An arginine on a surface loop of the target, an IclR-ED domain-containing protein, sits between the heavy and light chains of the antibody Fv considered here. Every structure and every change in binding below comes from computation, with nothing measured.

Target sequence: MRLDISQEGVPVCRELADELGETVNLAVLDDDAAVNIMQARGTAAVTAQNWLGRRTPLHATAGGKVFLAHLPPAVRESHLARPLRRFTERTITGAPELRGELAAVIERGYGATLEELELGLAAVAAPVHAHDGSVMAAISVSGPVYRLRADRLPELGGRTALAAAELSRRMGYGF

Starting Fv, numbered sequentially along each chain: VH: QVQLQESGPGLVEPSGTLSLTCAVSGGSIDGNYSWTWVRQTPGTGLEWIGEIEFGWMTHYNPSLKSRVTISVDKSKNQFSLKLSSVIAADTAAYYCARLDQRGLYLDYWGQGTLVTVSS VL: DIQMTQSPSSLSASVGDRVSITCRASQNINNNLNWYQQKPGKAPKLLINAASKLQSGVPSRVSGSGSGTDFTLTISSLQSEDFATYYCQQNYSASSTFGQGTKVEIK

This is the structural model for those sequences.
Amino acid sequence: MRLDISQEGVPVCRELADELGETVNLAVLDDDAAVNIMQARGTAAVTAQNWLGRRTPLHATAGGKVFLAHLPPAVRESHLARPLRRFTERTITGAPELRGELAAVIERGYGATLEELELGLAAVAAPVHAHDGSVMAAISVSGPVYRLRADRLPELGGRTALAAAELSRRMGYGF
Amino acid sequence: QVQLQESGPGLVEPSGTLSLTCAVSGGSIDGNYSWTWVRQTPGTGLEWIGEIEFGWMTHYNPSLKSRVTISVDKSKNQFSLKLSSVIAADTAAYYCARLDQRGLYLDYWGQGTLVTVSS
Amino acid sequence: DIQMTQSPSSLSASVGDRVSITCRASQNINNNLNWYQQKPGKAPKLLINAASKLQSGVPSRVSGSGSGTDFTLTISSLQSEDFATYYCQQNYSASSTFGQGTKVEIK
């Protein structure tokens, strides 16, 4: 039986969205973009837009930072060598600064963005590991910055990392 | 090859709304690309109006932001520009264009259409 | 808003001449700088992206250089098809801007 991350991801992402009230996405890496392949909408009155099937930039999204942080060094550097567009004043567009941010993603176990893609938007994300330890997907939680405040991102990131670890176990990681 | 073609009225009354459509052929208008409007006058040269990035995220020239709307119609494989409350200075050649997949440069352009704001 | 200033506004040159066009950004744009060529009655055509990366089908006599705020487009040996107007464009910010253009005319 082949494991299908979309099928295994549904209950994990739904449970997280119900718990947090915020929108949860499951994304995969496709060349220069994170592509959302599954979304569980939150129950809060104001939730993030529907990003299902949409391509999002790697350097300005929490899931994208998770992918960049876990790529082999040569592949990561090839992404950082390309022009990095500034979406807001908070977007990280310098390669040295982005490397530091990606190192922090590894150390803390989650990616985070605070108004880096769009003013008023915040997100956290965590890696989903394949059986061989490579990152095959990222779970992200996104919502308005007045709920996903900077001081809450560590708690939200930690909870997201637990959900991503559960999905990783379902995909065969740690056996 | 992707081809883009502008269409719409060439004459608009002052205070009216300029409304243009860009038909995309030879490729799909989907969320993998961003779609742009640019205009050109002898006095201002090329002026970026705005874009719809990844098929949903809009960015507009701040000087035009209160008057401009860009939208996508996937069923017709088209995107559009509306510019409200037009004035004589809005007389220009209007181009539609596609941003490359990485959102860095305009790789395909329409042939342009002249829109005149009559007095 | 990032302003792009091209110099010169126009120049006259002969076939075989080396010409250079400069573009200055009002703030650092890293290498997010494109060059377009436009002939009368035609849409602009992309020549260079990322300050120096030549597009497929563009002759090697065309080159770009620079980073940060100062950029140069160079045509090493001008040909008859190179008489056109040239524009730089920054796409570093979400609000893109063009330079005012440089018209390259036959002397």

That arginine is target Arg85. In the starting model it forms salt bridges with heavy Glu51 and Glu53 and a hydrogen bond with light Asn91. The light chain follows the same target loop from Pro83 to Arg86, while heavy CDR-H2 covers the patch around target Arg55. Each trial edits the running best, initially this design, and is compared with it.

Does it hurt binding to put aspartate in place of heavy Asn32 and serine in place of light Asn30?

Prediction: Yes, binding suffers badly. In CDR-H1, heavy Asn32 rests against target Arg55, and in CDR-L1, light Asn30 hydrogen-bonds to the backbone of target Thr93. Aspartate might seem a natural partner for arginine, but the variant has no reliable pose in which to check that. Serine may be too short to reach Thr93.

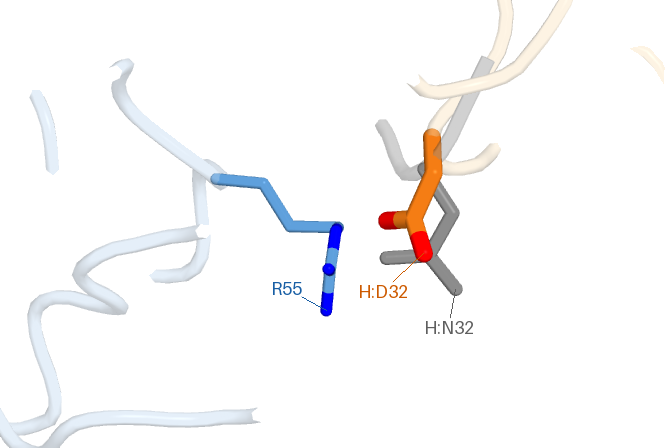
Aspartate in place of heavy Asn32 near target Arg55, with the old side chain gray, the new one orange and the target's residues blue. Throughout, dashed lines are the polar contacts of just the one model drawn; the description keeps to bonds found in a majority of the models.

Does the binder stick better with aspartate in place of light Asn32 and asparagine in place of light Tyr92?

Prediction: No, binding is much worse. Light Asn32 lies against target Pro83. Tyr92, in CDR-L3, pairs its backbone with target Arg86, leans on Arg86 and Thr93, and hydrogen-bonds to Thr93. The variant cannot be placed with confidence. Losing the ring and pressing a charge against proline could both contribute.

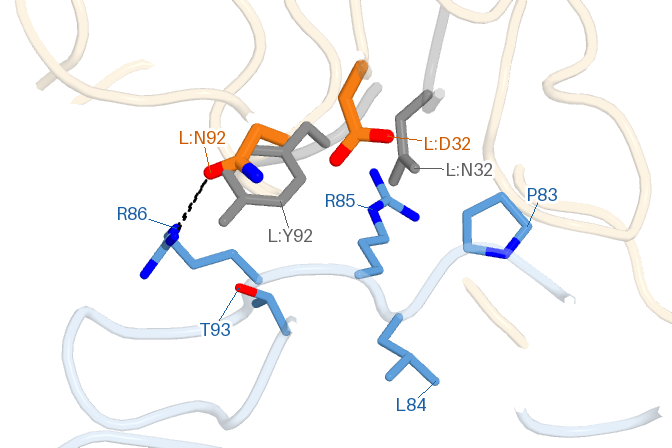
Asparagine in place of light Tyr92 and aspartate in place of light Asn32, with target Pro83, Arg86 and Thr93.

What happens with aspartate in place of heavy Gly31 and serine in place of heavy Arg102?

Prediction: Binding falls sharply, and no dependable pose emerges. Gly31 only grazes target Arg55, whereas Arg102, in CDR-H3, forms a salt bridge with target Asp32. Serine removes a like charge from beside target Arg82, but also gives up that bridge, plausibly the greater cost.

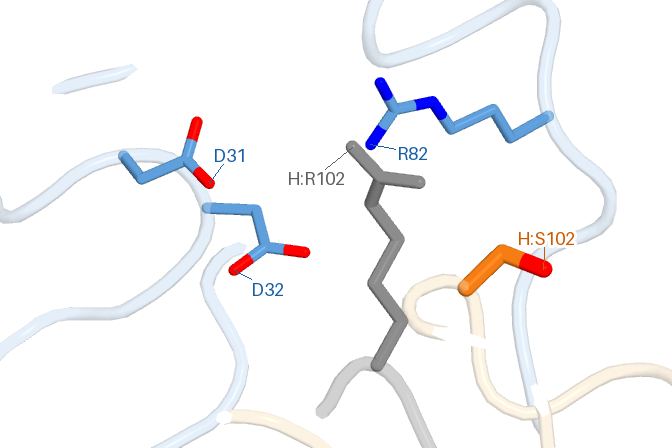
Serine in place of heavy Arg102, with target Asp31, Asp32 and Arg82.

Is binding harmed by aspartate in place of heavy Gly103 and glycine in place of light Asn91?

Prediction: No, it improves greatly. Gly103 brushed target Arg85, and the aspartate now brushes target Arg82 and Pro83. Light position 91 loses its hydrogen bond to Arg85. Elsewhere, heavy Leu104 settles against Arg85, heavy Phe54 reaches target Ala33 and heavy Asn32 hydrogen-bonds to target Arg55, though light Ala50 leaves Pro83. Glycine may make room for closer seating, and aspartate may suit the positive surroundings, but their effects cannot be separated. Both edits enter the running best.

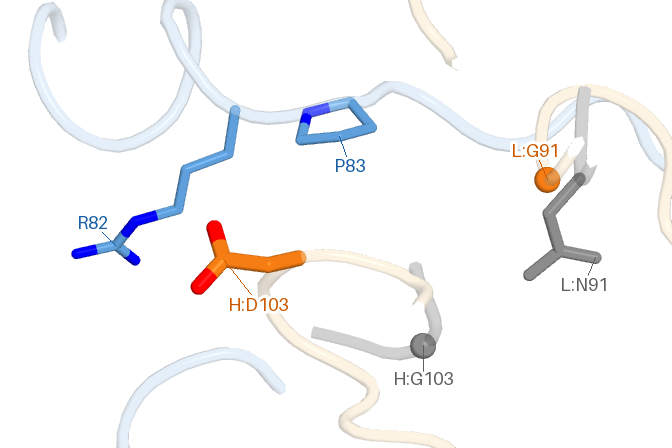
Aspartate in place of heavy Gly103 and glycine in place of light Asn91, with target Arg82 and Pro83 and the old binder laid onto the variant's pose.

Do proline in place of heavy Glu53 and leucine in place of light Tyr92 tighten binding?

Prediction: No, they weaken it greatly. Glu53 bridges to target Arg85 and touches target Phe87, while proline makes no lasting contact. Leucine keeps the backbone pairing and packing with target Arg86 but loses Thr93. Heavy Phe54 also slips off target Ala33 and Thr56, suggesting that proline disturbs CDR-H2.

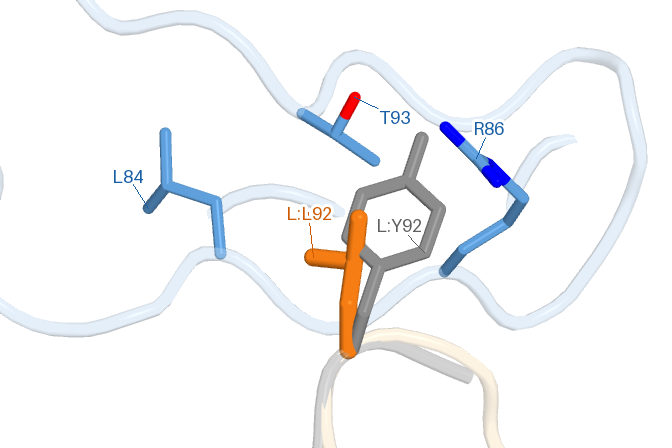
Leucine in place of light Tyr92, with target Leu84, Arg86 and Thr93.

How does binding respond to glutamine in place of heavy Gly31 and lysine in place of light Tyr92?

Prediction: It drops steeply, leaving the pose uncertain. Glutamine adds bulk where glycine scarcely met target Arg55. Lysine replaces the ring lying against target Arg86 with a positive charge, which that arginine would probably repel.

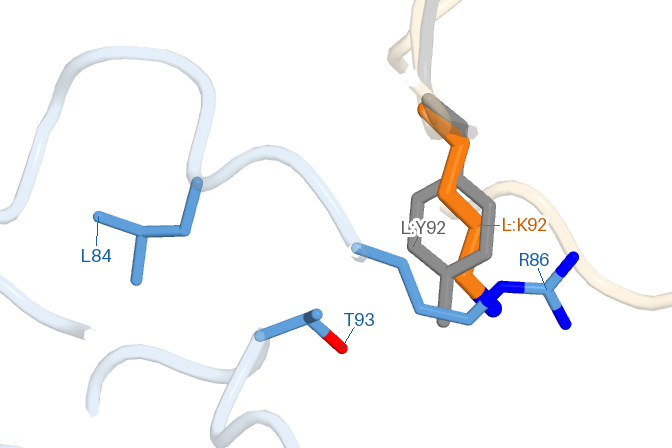
Lysine in place of light Tyr92, laid onto the earlier design's pose, with target Leu84, Arg86 and Thr93.

Would lysines in place of light Asn32 and light Gly91 hurt binding?

Prediction: Yes, severely. Asn32 contacts target Pro83, and Gly91 sits just within reach of target Arg85. No convincing pose is found, but two long, positive side chains seem poorly suited to a loop already rich in arginine.

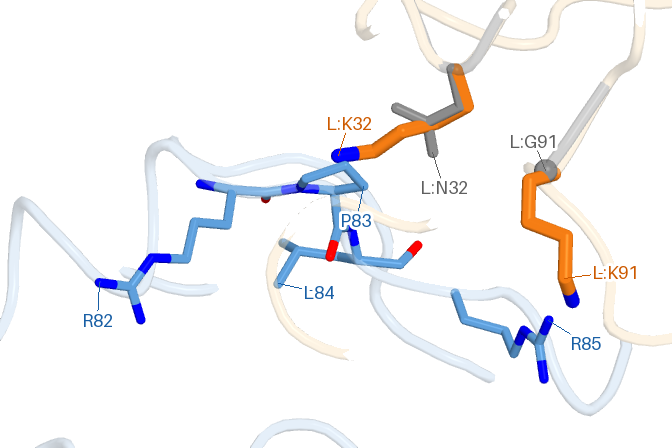
Lysines in place of light Asn32 and Gly91, laid onto the earlier design's pose, with target Arg82, Pro83, Leu84 and Arg85.

Does the binder hold better with isoleucine in place of heavy Leu99 and aspartate in place of light Asn30?

Prediction: No, it holds far less well, with no trustworthy pose. Leu99, in CDR-H3, skims target Arg85, and isoleucine changes its branching. Aspartate lacks the amide NH that Asn30 may donate to the backbone of target Thr93. Such sparse contacts do not fully explain so large a loss.

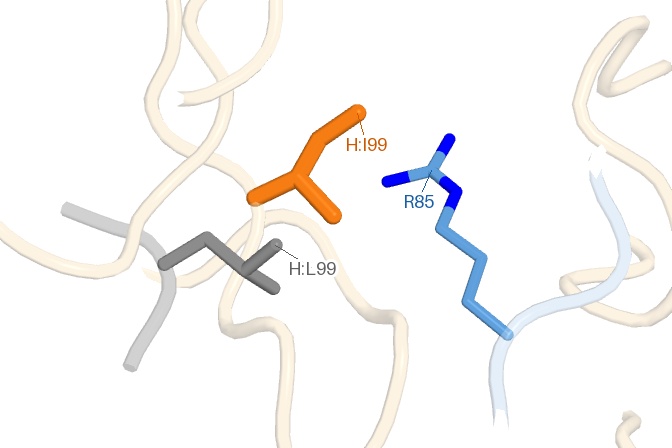
Isoleucine in place of heavy Leu99, with target Arg85.

What follows from tryptophans in place of heavy His59 and heavy Leu99?

Prediction: Binding decreases greatly. His59, in CDR-H2, touched target Phe87, and its replacement touches both Phe87 and target Arg85. Trp99 also presses on Arg85. However, heavy Glu53 loses both residues and heavy Phe54 loses target Ala33. The large rings apparently gain their contacts by displacing others.

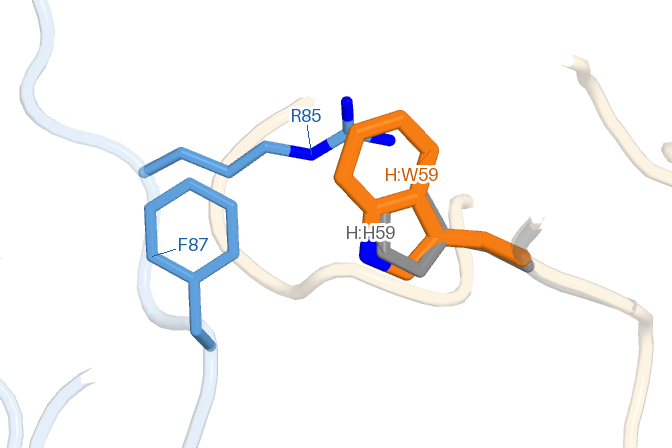
Tryptophan in place of heavy His59, with target Arg85 and Phe87.

Is there a cost to glutamine in place of heavy Glu51 and tryptophan in place of light Ala94?

Prediction: Yes, a large one, and the pose becomes unreliable. Neutral glutamine cannot keep the salt bridge from Glu51 to target Arg85. Ala94, in CDR-L3, fits against target Arg85 and Phe87 while pairing its backbone with Arg86, so tryptophan may overfill the space.

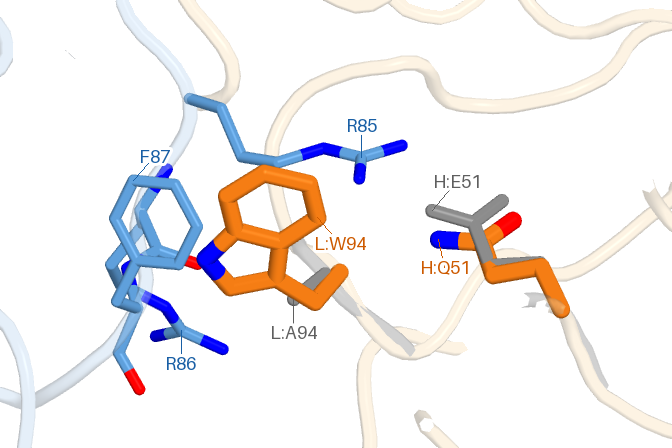
Tryptophan in place of light Ala94 and glutamine in place of heavy Glu51, laid onto the earlier design's pose, with target Arg85, Arg86 and Phe87.

Do valine in place of heavy Phe54 and leucine in place of heavy Arg102 improve binding?

Prediction: No, they make it worse. Phe54 spans target Ala33, Arg55, Thr56 and Pro57, whereas valine holds none of them steadily. Leucine still touches target Asp32 but cannot reproduce arginine's salt bridges to Asp31 and Asp32. New light-chain contacts, including Asn31 with the backbone of target Ala81, seem insufficient compensation.

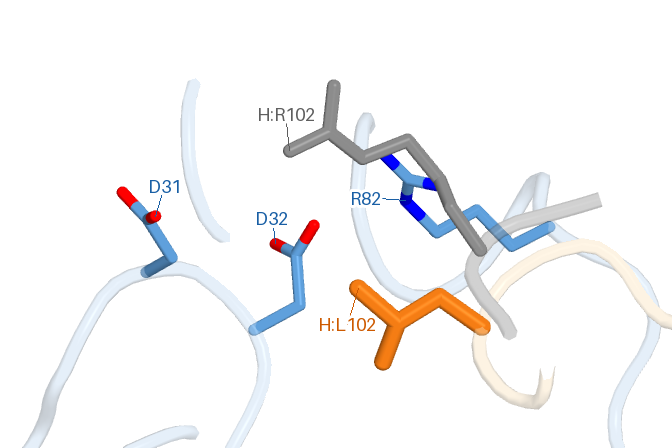
Leucine in place of heavy Arg102, with target Asp31, Asp32 and Arg82.

Where does binding go with isoleucine in place of heavy Phe54 and serine in place of light Asn32?

Prediction: It goes far down. Isoleucine leaves the patch that phenylalanine covered and only grazes target Arg54. Serine reduces the packing on target Pro83 to a faint touch, and heavy Glu53 loses target Arg85. As with valine, a branched side chain appears a poor substitute for the flat ring.

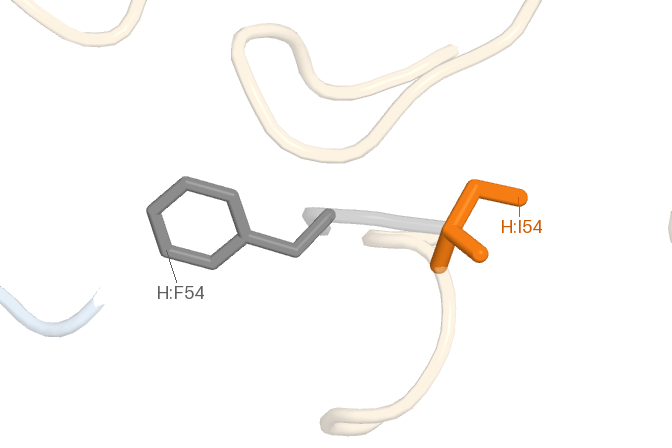
Isoleucine in place of heavy Phe54, with the old binder laid onto the variant's pose and no target residue close enough to draw.

Does binding suffer with isoleucine in place of heavy Met57 and tryptophan in place of light Ala94?

Prediction: Yes, it declines. The pose shifts, and CDR-H2 position 57 moves from target Leu117 to target Arg54. Heavy Glu53 likewise trades target Arg85 for Arg54. Trp94 still contacts target Arg85 and Phe87 but loses the backbone pairing with Arg86, perhaps because its bulk pushes the loops apart.

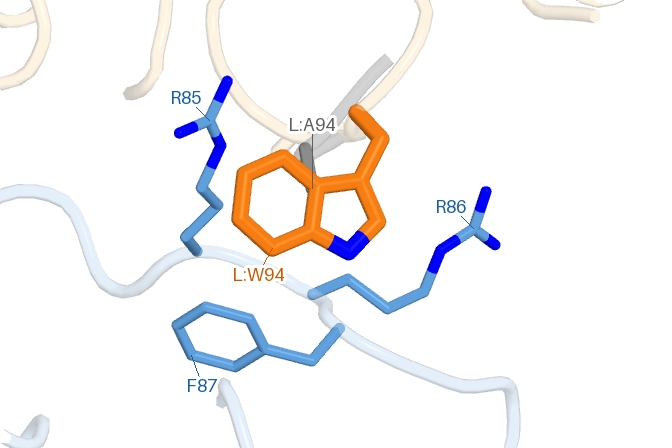
Tryptophan in place of light Ala94, with target Arg85, Arg86 and Phe87.

Is the grip stronger with serine in place of heavy Asn32 and histidine in place of light Asn32?

Prediction: No, it is far weaker, with no credible pose. Heavy Asn32 hydrogen-bonds to target Arg55 and the backbone of target Asp30, a span serine may be unable to cover. Histidine may fit poorly where light Asn32 meets target Pro83.

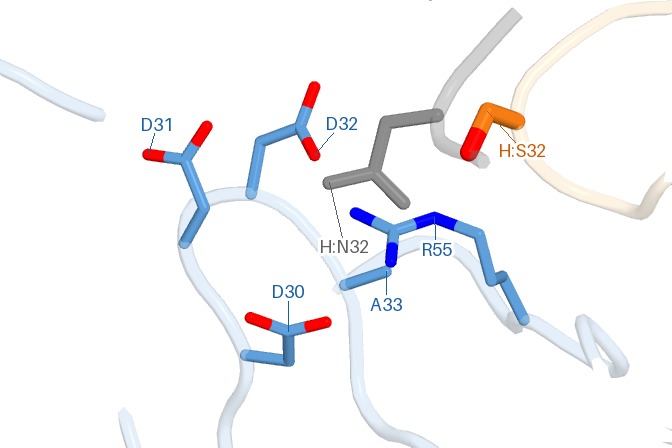
Serine in place of heavy Asn32, with target Asp30, Asp31, Asp32, Ala33 and Arg55.

What happens with phenylalanine in place of heavy Glu53 and alanine in place of heavy Tyr105?

Prediction: Binding increases. Position 53 gives up its salt bridge, but the ring packs against target Arg85 and Phe87. The backbone of light Gly91 gains a hydrogen bond to Arg85, while light Ala94 stops packing against it. Aromatic rings suit both arginine and phenylalanine, and heavy Glu51 still supplies a countercharge. Neither residue at CDR-H3 position 105 makes steady contact, although an indirect contribution remains possible. Both edits are carried forward.

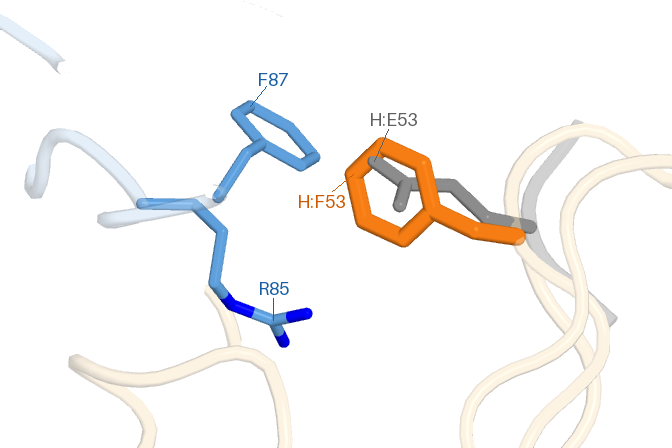
Phenylalanine in place of heavy Glu53, with target Arg85 and Phe87.

The best design overall therefore carries heavy Phe53, Asp103 and Ala105 with light Gly91. Its modelled interface is confident, and it is predicted to bind far better than the start.

Final Fv: VH: QVQLQESGPGLVEPSGTLSLTCAVSGGSIDGNYSWTWVRQTPGTGLEWIGEIFFGWMTHYNPSLKSRVTISVDKSKNQFSLKLSSVIAADTAAYYCARLDQRDLALDYWGQGTLVTVSS VL: DIQMTQSPSSLSASVGDRVSITCRASQNINNNLNWYQQKPGKAPKLLINAASKLQSGVPSRVSGSGSGTDFTLTISSLQSEDFATYYCQQGYSASSTFGQGTKVEIK

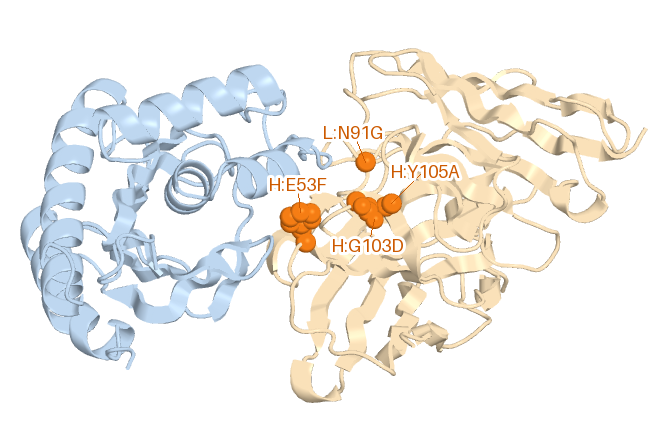
The final complex, with the target pale blue, the binder pale orange and side chains that differ from the start as orange spheres.

For this target, the predictions favor enclosing Arg85 with an acid at heavy 51, an aromatic ring at heavy 53, leucine at heavy 104 and backbone hydrogen bonds from CDR-L3. Glycine at light 91 together with aspartate at heavy 103 suits this arrangement. Target Arg86 calls for backbone pairing with light 92 and 94, with tyrosine at the first to reach target Thr93 and a small side chain at the second.

Farther out, they favor phenylalanine at heavy 54 over the patch around target Arg55, arginine at heavy 102 against target Asp31 and Asp32, and asparagines at heavy 32, light 30 and light 32. They disfavor lysines facing the arginine-rich loop, tryptophans crowding Arg85, and smaller replacements for heavy Phe54 or light Tyr92. Because every edit came in a pair, each single-position preference remains an inference.